The target is a response regulator from Flavobacterium.

Target sequence: MKHLLIIDDDAVSVLILKKMLLNAGFLDNPMVFKNGNEAIIYLYNNHKSIEKYSIFLDINMPIMNGWEFLEEIESKINIENFSIYLLTSSTSEQDIVKSKNYKSIKKFISKPVAKEILHEIKEEFCKL

Starting nanobody, numbered sequentially along the chain: EVQLVESGGGLVQAGGSLRLSCVASGISISNGFVAWYRQPPGNERDWVATISRYGAEYADSVKGRFTVSRDNAKNTLYLQMNSLEPEDTATYYCWDIDNDIWGQGTLVTVSS

Predicted structure:
């Protein structure tokens, strides 16, 4: 089974990303979490190592930010079945370098997300 | 020995309140992820609430009625249950997620 998650505190960004995913051919309705803490608690309760998880993760969120989420998940859960797509308004070189420390991150993506990138992700999602 | 021990369960009328406790021994439950689950008679175990250093989250069915909290000095997790309904009848368990340790449970019965 394949799961599609969006972790982002901005309702407008979530709405836009949902529409872009639908237009790129994603038929699954993504689960939405407003911060990393909601998301990690869901994963602790429901994660199955034989299932696949594709996660669109914003960095800047209240309560538990994207970096804190990555730290928690990589320390507590076997992440071999995770594909994380990190979304940010930031163009910071420091954030790009930092993202390479996390094995679960597949792409570091600047907003707005290009259609071509979502088509690439869709093709990878189909192969899961 | 490492243990989690729940207490505070009992019989209560609908609309009433109970406070459950989970006392940890041999481990600290400060700053970690610690949860309440419940198992209604003849049913599967359901998530109720979780608290961590990042705050608390609740199942939709209990949001607004239940409050999870933690006293680090007493190494104790609490569940304050208000406006109890018959469907809240269950055995309540605490779970230390970081150490993967469960308590033995405390029975809550809500009569109509």
């Amino acid at each position: 089974m394949k799961h599609l998650l969006i972790i982002d505190d901005d309702a407008v960004s979530v709405l836009i990303l949902k529409k872009m995913l639908l237009n790129a051919g994603f038929l699954d309705n993504p689960m939405v979490f407003k911060n990393g803490n909601e998301a990690i608690i869901y994963l602790y309760n429901n994660h199955k190592s034989i299932e696949k998880y594709s996660i669109f993760l914003d960095i800047n969120m209240p309560i538990m930010n994207g970096w804190e989420f990555l730290e928690e998940i990589e320390s507590k859960i076997n992440i071999e079945n995770f594909s994380i797509y990190l979304l940010t308004s930031s163009t910071s070189e420091q954030d790009i370098v930092k993202s390479k420390n996390y094995k679960s991150i597949k792409k570091f993506i600047s907003k707005p997300v290009a259609k071509e990138i979502l088509h690439e992700i869709k093709e990878e999602f189909c192969k899961l | 020995e490492v243990q989690l021990v729940e207490s505070g369960g009992g019989l209560v009328q609908a609309g009433g309140s109970l406070r459950l406790s989970c006392v940890a021994s041999g481990i600290s439950i400060s700053n970690g992820f610690v949860a309440w689950y419940r198992q209604p008679p003849g049913n599967e175990r359901d998530w109720v609430a979780t608290i961590s250093r990042y705050g608390a989250e609740y199942a939709d069915s209990v949001k607004g009625r239940f409050t999870v909290s933690r006293d680090n000095a007493k190494n104790t997790l609490y569940l304050q249950m208000n406006s109890l309904e018959p469907e809240d009848t269950a055995t309540y368990y605490c779970w230390d997620i970081d150490n993967d340790i469960w308590g033995q449970g405390t029975l809550v019965t809500v009569s109509s």

All structures and binding effects described here come from computation, and none has been measured.

What does Ser52→Tyr do in the nanobody's CDR2 loop, where the serine only grazes the target's Asn37?

Prediction: The variant ranks far lower than its parent, the best design so far, which here is the starting nanobody. No reliable binding pose emerges, perhaps because an aromatic ring needs much more room than this site offers.

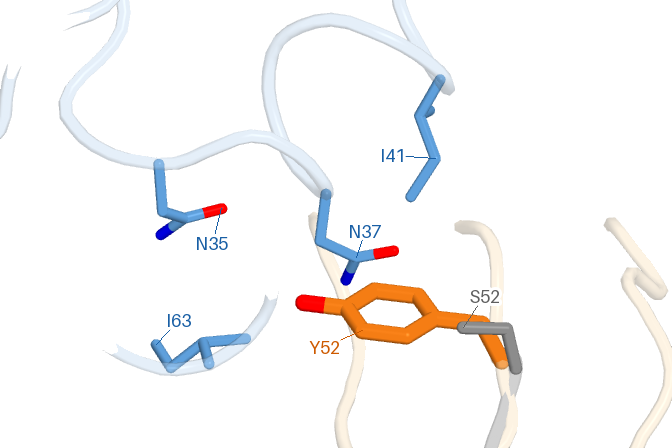
Ser52→Tyr (old side chain gray, new orange) is overlaid on the parent's pose near target residues Asn35, Asn37, Ile41 and Ile63 (blue). Throughout, dashed lines are the polar contacts of just the one model drawn; the description keeps to bonds found in a majority of the models.

Glu57, in CDR2, lies against the target's Ile41 and close to the like charge of its Glu38. What comes of Glu57→Arg?

Prediction: The modelled interface deteriorates sharply, and the nanobody cannot be placed with confidence. Reversing the charge could in principle create a salt bridge, but a long, charged side chain may fit poorly beside the hydrophobic Ile41.

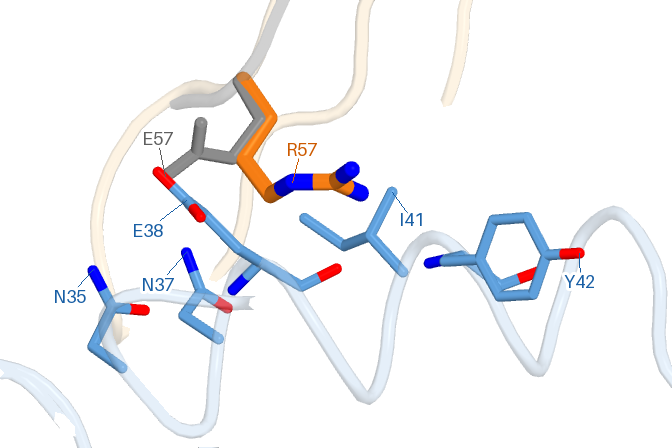
Glu57→Arg is overlaid on the parent's pose near target Asn37, Glu38 and Ile41.

How does Tyr54→Asp fare, given that this CDR2 tyrosine touches the target's Asn37, Ile63, Met64, Glu68 and Glu72?

Prediction: This variant is predicted to bind worse, and its pose is uncertain. Aspartate probably cannot cover the hydrophobic loop residues Ile63 and Met64 as a ring does, and it would bring negative charge toward two target glutamates.

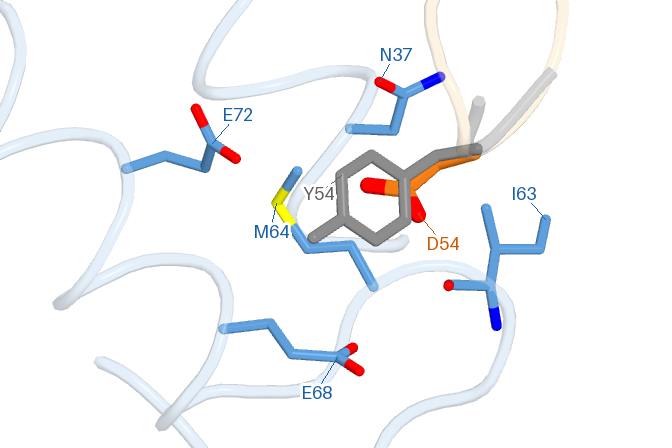
Tyr54→Asp is overlaid on the parent's pose among target Ile63, Met64, Glu68 and Glu72.

Thr50, in CDR2, rests on the target's Ile41. What is the effect of Thr50→Ser?

Prediction: The variant ranks far lower and has no dependable pose. Serine keeps the hydroxyl but lacks threonine's methyl group, which suggests that this small piece of nonpolar surface matters, either against Ile41 or in supporting the loop.

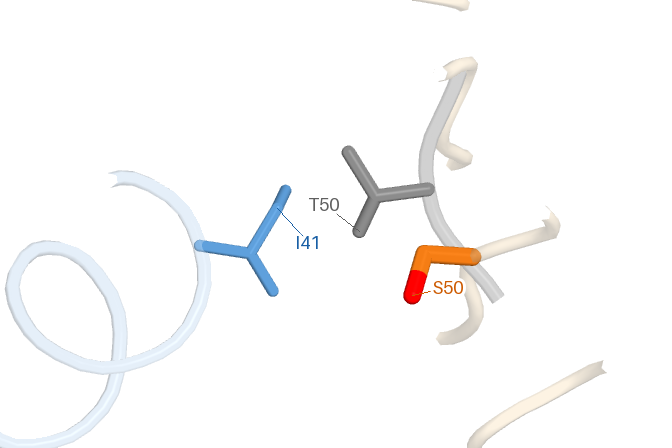
Thr50→Ser is shown beside target Ile41.

In CDR3, Asp98 lies against the target's Lys76 and forms a salt bridge with it. What follows from Asp98→Ser?

Prediction: The modelled interface improves, and this variant becomes the parent. Ser98 still touches Lys76, though the salt bridge is gone. The contacts do not explain the gain. One possibility is that the ion pair never repaid the cost of drawing a charged group out of water.

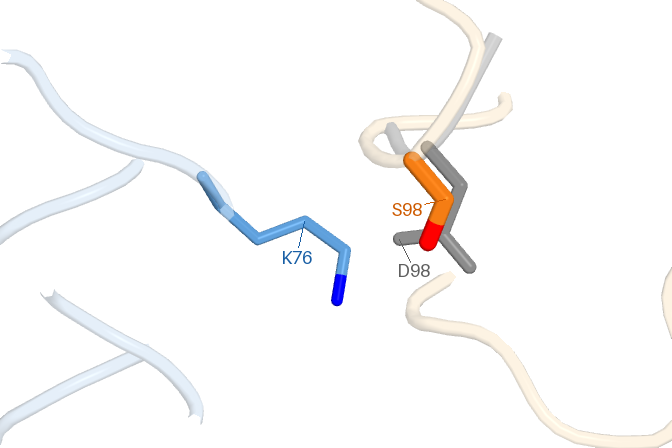
Asp98→Ser is shown beside target Lys76.

What about Phe33→Tyr in CDR1, whose ring sits against the target's Ile40, Ile41, Tyr44 and Glu72?

Prediction: The variant ranks about level with the parent, so Phe33 stays. Tyrosine keeps those contacts and adds a hydrogen bond to the target's Asn37. The cost of partly burying a hydroxyl may cancel whatever that bond provides.

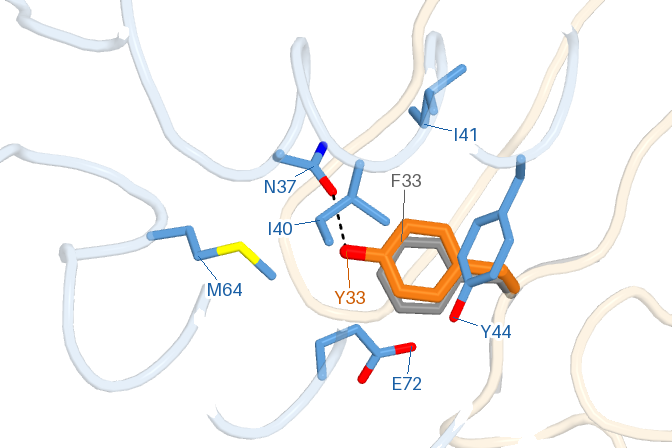
Phe33→Tyr is shown with target Asn37, Ile40, Ile41, Tyr44 and Glu72.

In the current parent, Ser52 makes a hydrogen bond to the target's Asn37. How does Ser52→Gly compare?

Prediction: The mutation is predicted to diminish binding greatly, leaving no convincing pose. Glycine cannot supply the side-chain hydrogen bond and may loosen CDR2. Taken with the tyrosine result, this suggests that the site suits a small polar side chain.

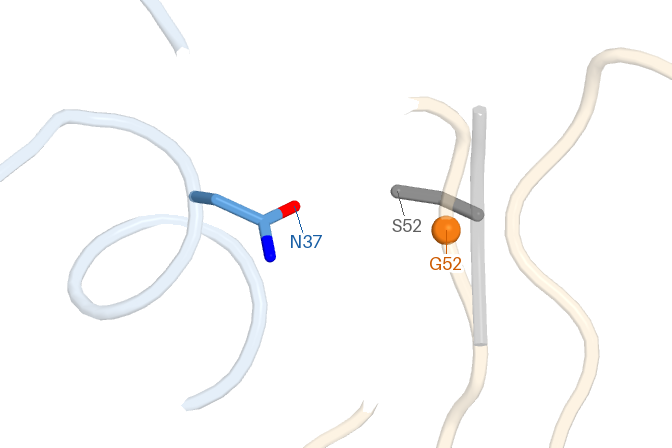
Ser52→Gly is shown beside target Asn37.

Val34, in CDR1, has no consistent contact with the target. What does Val34→Leu do?

Prediction: The variant ranks far below the parent, without a trustworthy pose. Target contacts offer no explanation. The larger leucine might disturb the nanobody's internal packing and shift the neighbouring Phe33.

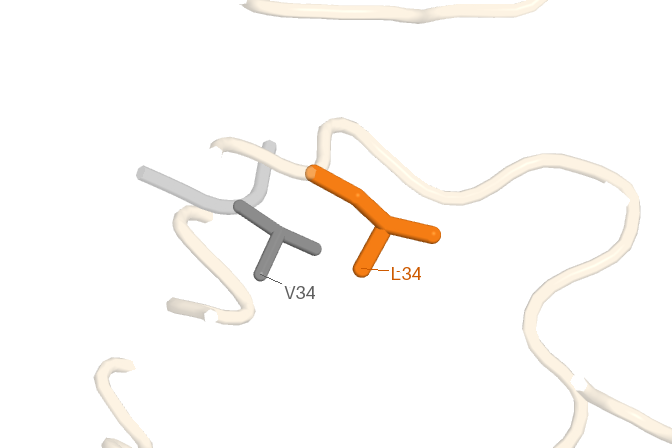
Val34→Leu is shown with no target residue close enough to draw.

What happens with Trp95→Ile in CDR3, where the tryptophan just brushes the target's Tyr44 and Asn45?

Prediction: The modelled interface deteriorates. Ile95 makes no lasting contact with the target, and although the nanobody's Tyr54 gains a hydrogen bond to target Glu72, that does not make up the difference. The broad tryptophan ring may fill space or brace neighbouring side chains in a way isoleucine cannot.

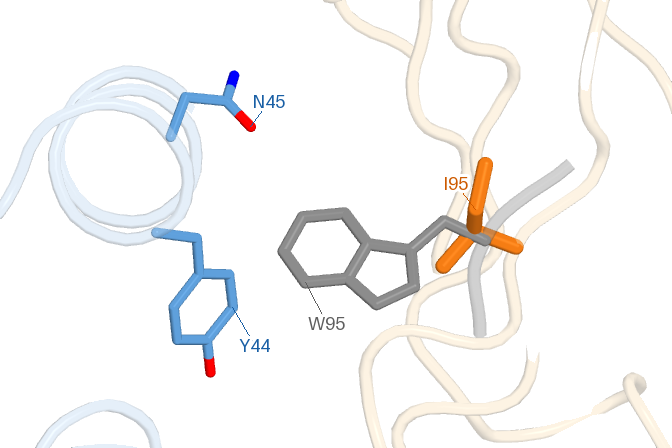
Trp95→Ile is shown near target Tyr44 and Asn45.

Glu57 still lies on the target's Ile41, near the negative charge of its Glu38. What is the result of Glu57→Asn?

Prediction: This variant is predicted to bind far worse, and its placement is unreliable. Removing the like charge is evidently not enough. A short, polar amide may offer Ile41 less nonpolar surface than the stem of glutamate does.

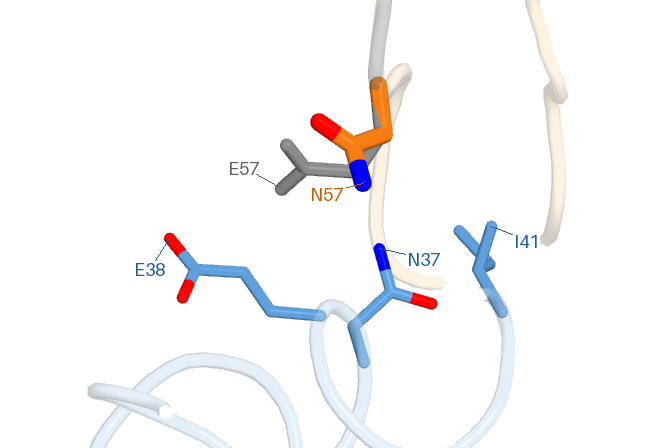
Glu57→Asn is overlaid on the parent's pose near target Asn37, Glu38 and Ile41.

Tyr54 in this parent covers the target's Asn37, Ile63, Met64 and Glu68. Where does Tyr54→Gln rank?

Prediction: It ranks far lower, with no well-defined pose. Glutamine is neutral, so charge repulsion cannot be the whole story at this position. The loss it shares with aspartate is the aromatic ring, which probably provides the packing against Ile63 and Met64.

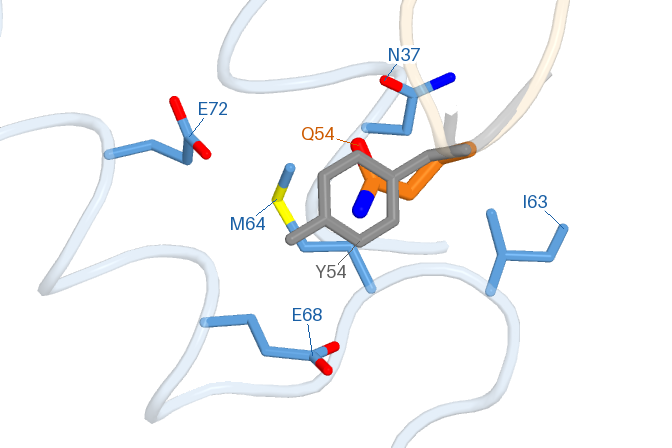
Tyr54→Gln is overlaid on the parent's pose among target Asn37, Ile63, Met64 and Glu68.

Gly55, in CDR2, makes only glancing contact with the target's Asn37. What does Gly55→His bring?

Prediction: The modelled interface deteriorates badly, and the pose is left in doubt. Glycine allows backbone angles that other residues resist, so histidine may distort the turn that presents Tyr54, or it may simply crowd the target.

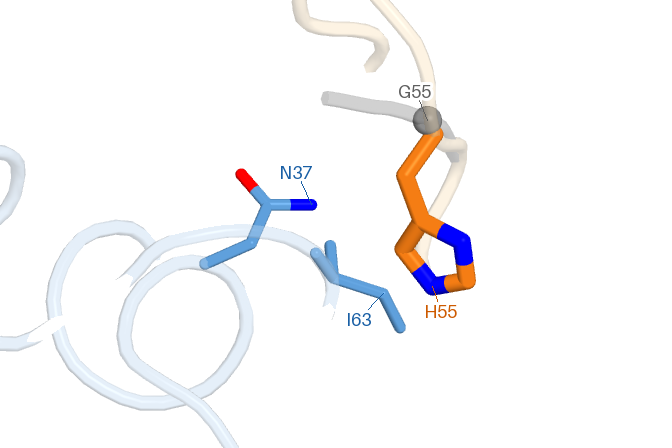
Gly55→His is overlaid on the parent's pose near target Asn37 and Ile63.

How does Glu57→Val turn out, replacing the glutamate that touches the target's Ile41 and sits near its Glu38?

Prediction: The mutation is predicted to boost binding and is carried forward in a new parent, alongside Ser98. Val57 keeps the contact with Ile41 and puts no charge near Glu38. Since arginine and asparagine both rank far below glutamate, the likely advantage is relief from repulsion combined with a compact, hydrophobic side chain.

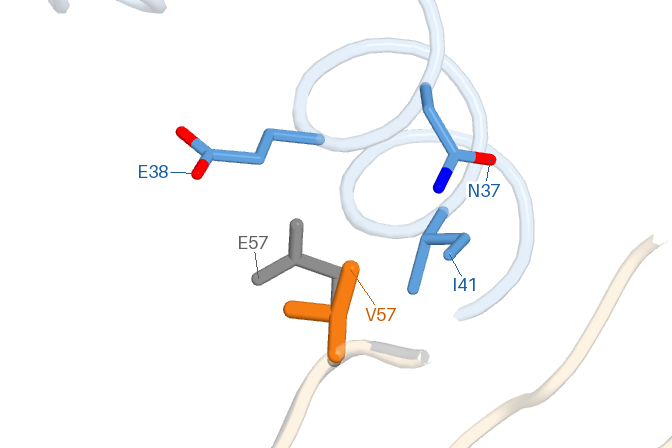
Glu57→Val is shown with target Asn37, Glu38 and Ile41.

Ile97, in CDR3, leans on the target's Tyr44. What is the effect of Ile97→Thr?

Prediction: Predicted binding is essentially unchanged, and the parent keeps Ile97. Threonine also meets Tyr44. Both side chains branch close to the backbone, and that shared shape may be enough for this contact.

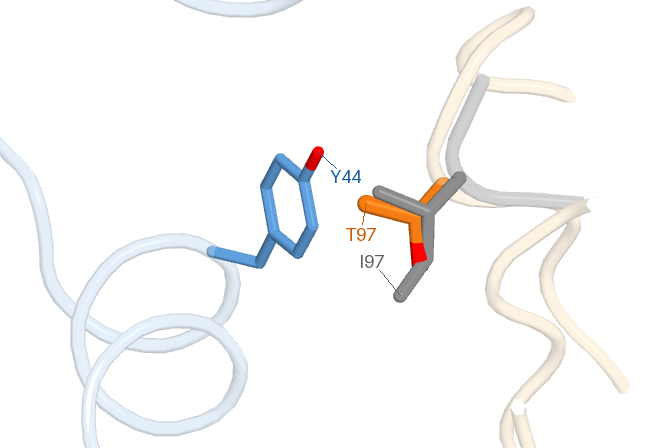
Ile97→Thr is shown beside target Tyr44.

With Val57 now in place, Phe33 still contacts the target's Ile40, Ile41, Tyr44 and Glu72. How does Phe33→Tyr fare in this background?

Prediction: This time the variant ranks lower. Tyr33 again keeps the ring contacts and forms a hydrogen bond to the target's Asn37, so the contacts do not account for the different outcome. In neither parent does the extra bond bring a predicted gain.

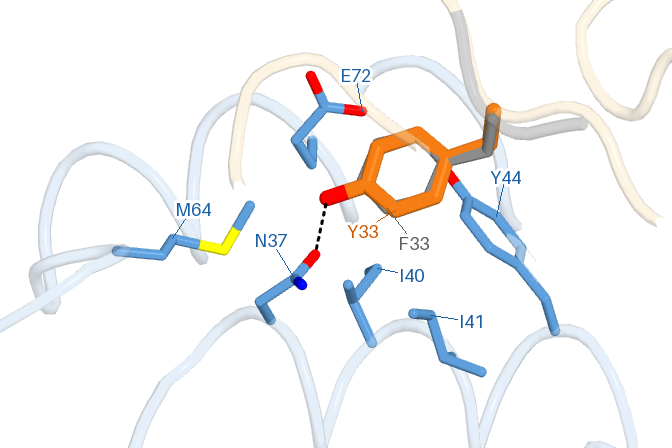
Phe33→Tyr is shown with target Asn37, Ile40, Ile41, Tyr44 and Glu72.

What comes of Ser98→Tyr, where the CDR3 serine touches the target's Lys76?

Prediction: The variant is predicted to bind better and takes over as parent. Tyr98 maintains the contact with Lys76 and adds a hydrogen bond to the target's Glu72. Its ring can plausibly lie along the lysine's hydrocarbon stem while carrying a hydroxyl farther than serine can reach.

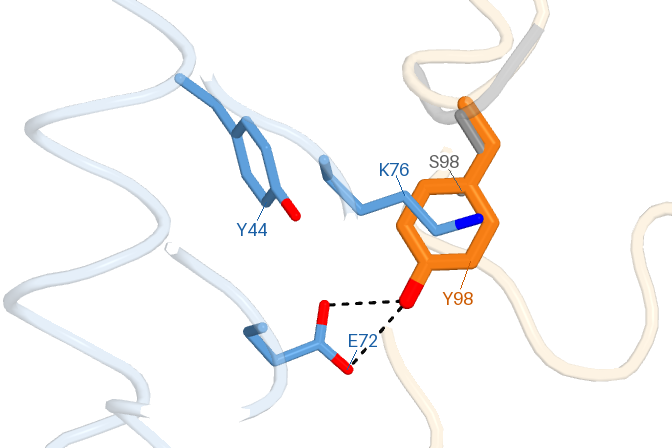
Ser98→Tyr is shown with target Tyr44, Glu72 and Lys76.

In the parent carrying Val57 and Tyr98, Tyr54 lies against the target's Asn37, Ile63, Met64 and Glu68. What does Tyr54→Asp do here?

Prediction: The variant ranks far lower, and again no pose can be trusted. The gains at positions 57 and 98 apparently cannot compensate for losing the ring and placing an acid near the target's Glu68.

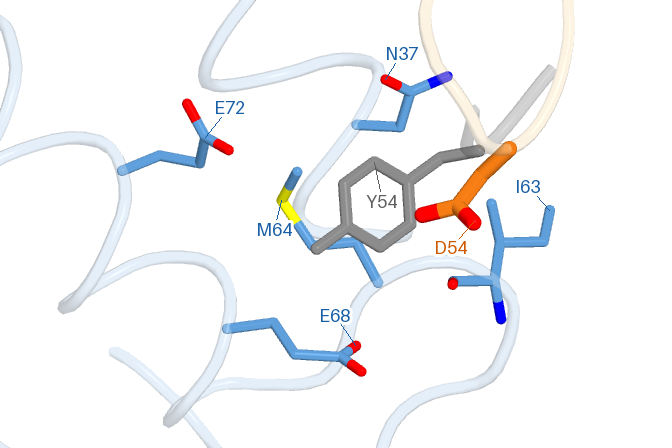
Tyr54→Asp is overlaid on the parent's pose among target Asn37, Ile63, Met64 and Glu68.

The best design overall carries Glu57→Val and Asp98→Tyr, the latter reached by way of serine. It ranks far higher than the starting nanobody, and its interface is modelled with confidence.

Final sequence: EVQLVESGGGLVQAGGSLRLSCVASGISISNGFVAWYRQPPGNERDWVATISRYGAVYADSVKGRFTVSRDNAKNTLYLQMNSLEPEDTATYYCWDIYNDIWGQGTLVTVSS

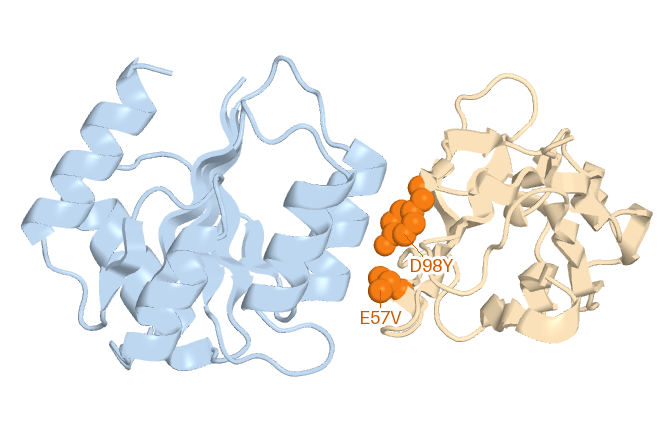
The final complex is shown with the target pale blue, the nanobody pale orange and the changed side chains, Val57 and Tyr98, as orange spheres.

What does this target want from a binder?

The predictions favor nonpolar packing on the helical patch formed by the target's Ile40, Ile41 and Tyr44. The nanobody's Phe33 spans this patch, while Thr50 and a compact, hydrophobic Val57 meet Ile41, with Val57 also touching target Glu38 in the final model. Either isoleucine or threonine serves at position 97 against Tyr44. The framework residues Trp47, on target Ile41 and Asn45, and Tyr37, hydrogen-bonded to Asn45, also contribute contacts but are not varied.

Around that patch, the models favor an aromatic ring at nanobody position 54 over the target's Ile63 and Met64, a small serine at 52 to hydrogen-bond with Asn37, and a neutral residue at 98, best of those tried a tyrosine reaching both Lys76 and Glu72.

They disfavor charged or polar residues at 57, aspartate or glutamine at 54, added bulk at 52 or 55, and trimming Thr50 or Ser52. Val34, Gly55 and Trp95 are best kept despite having little or no target contact. A salt bridge or an extra hydrogen bond does not by itself ensure better predicted binding to this target.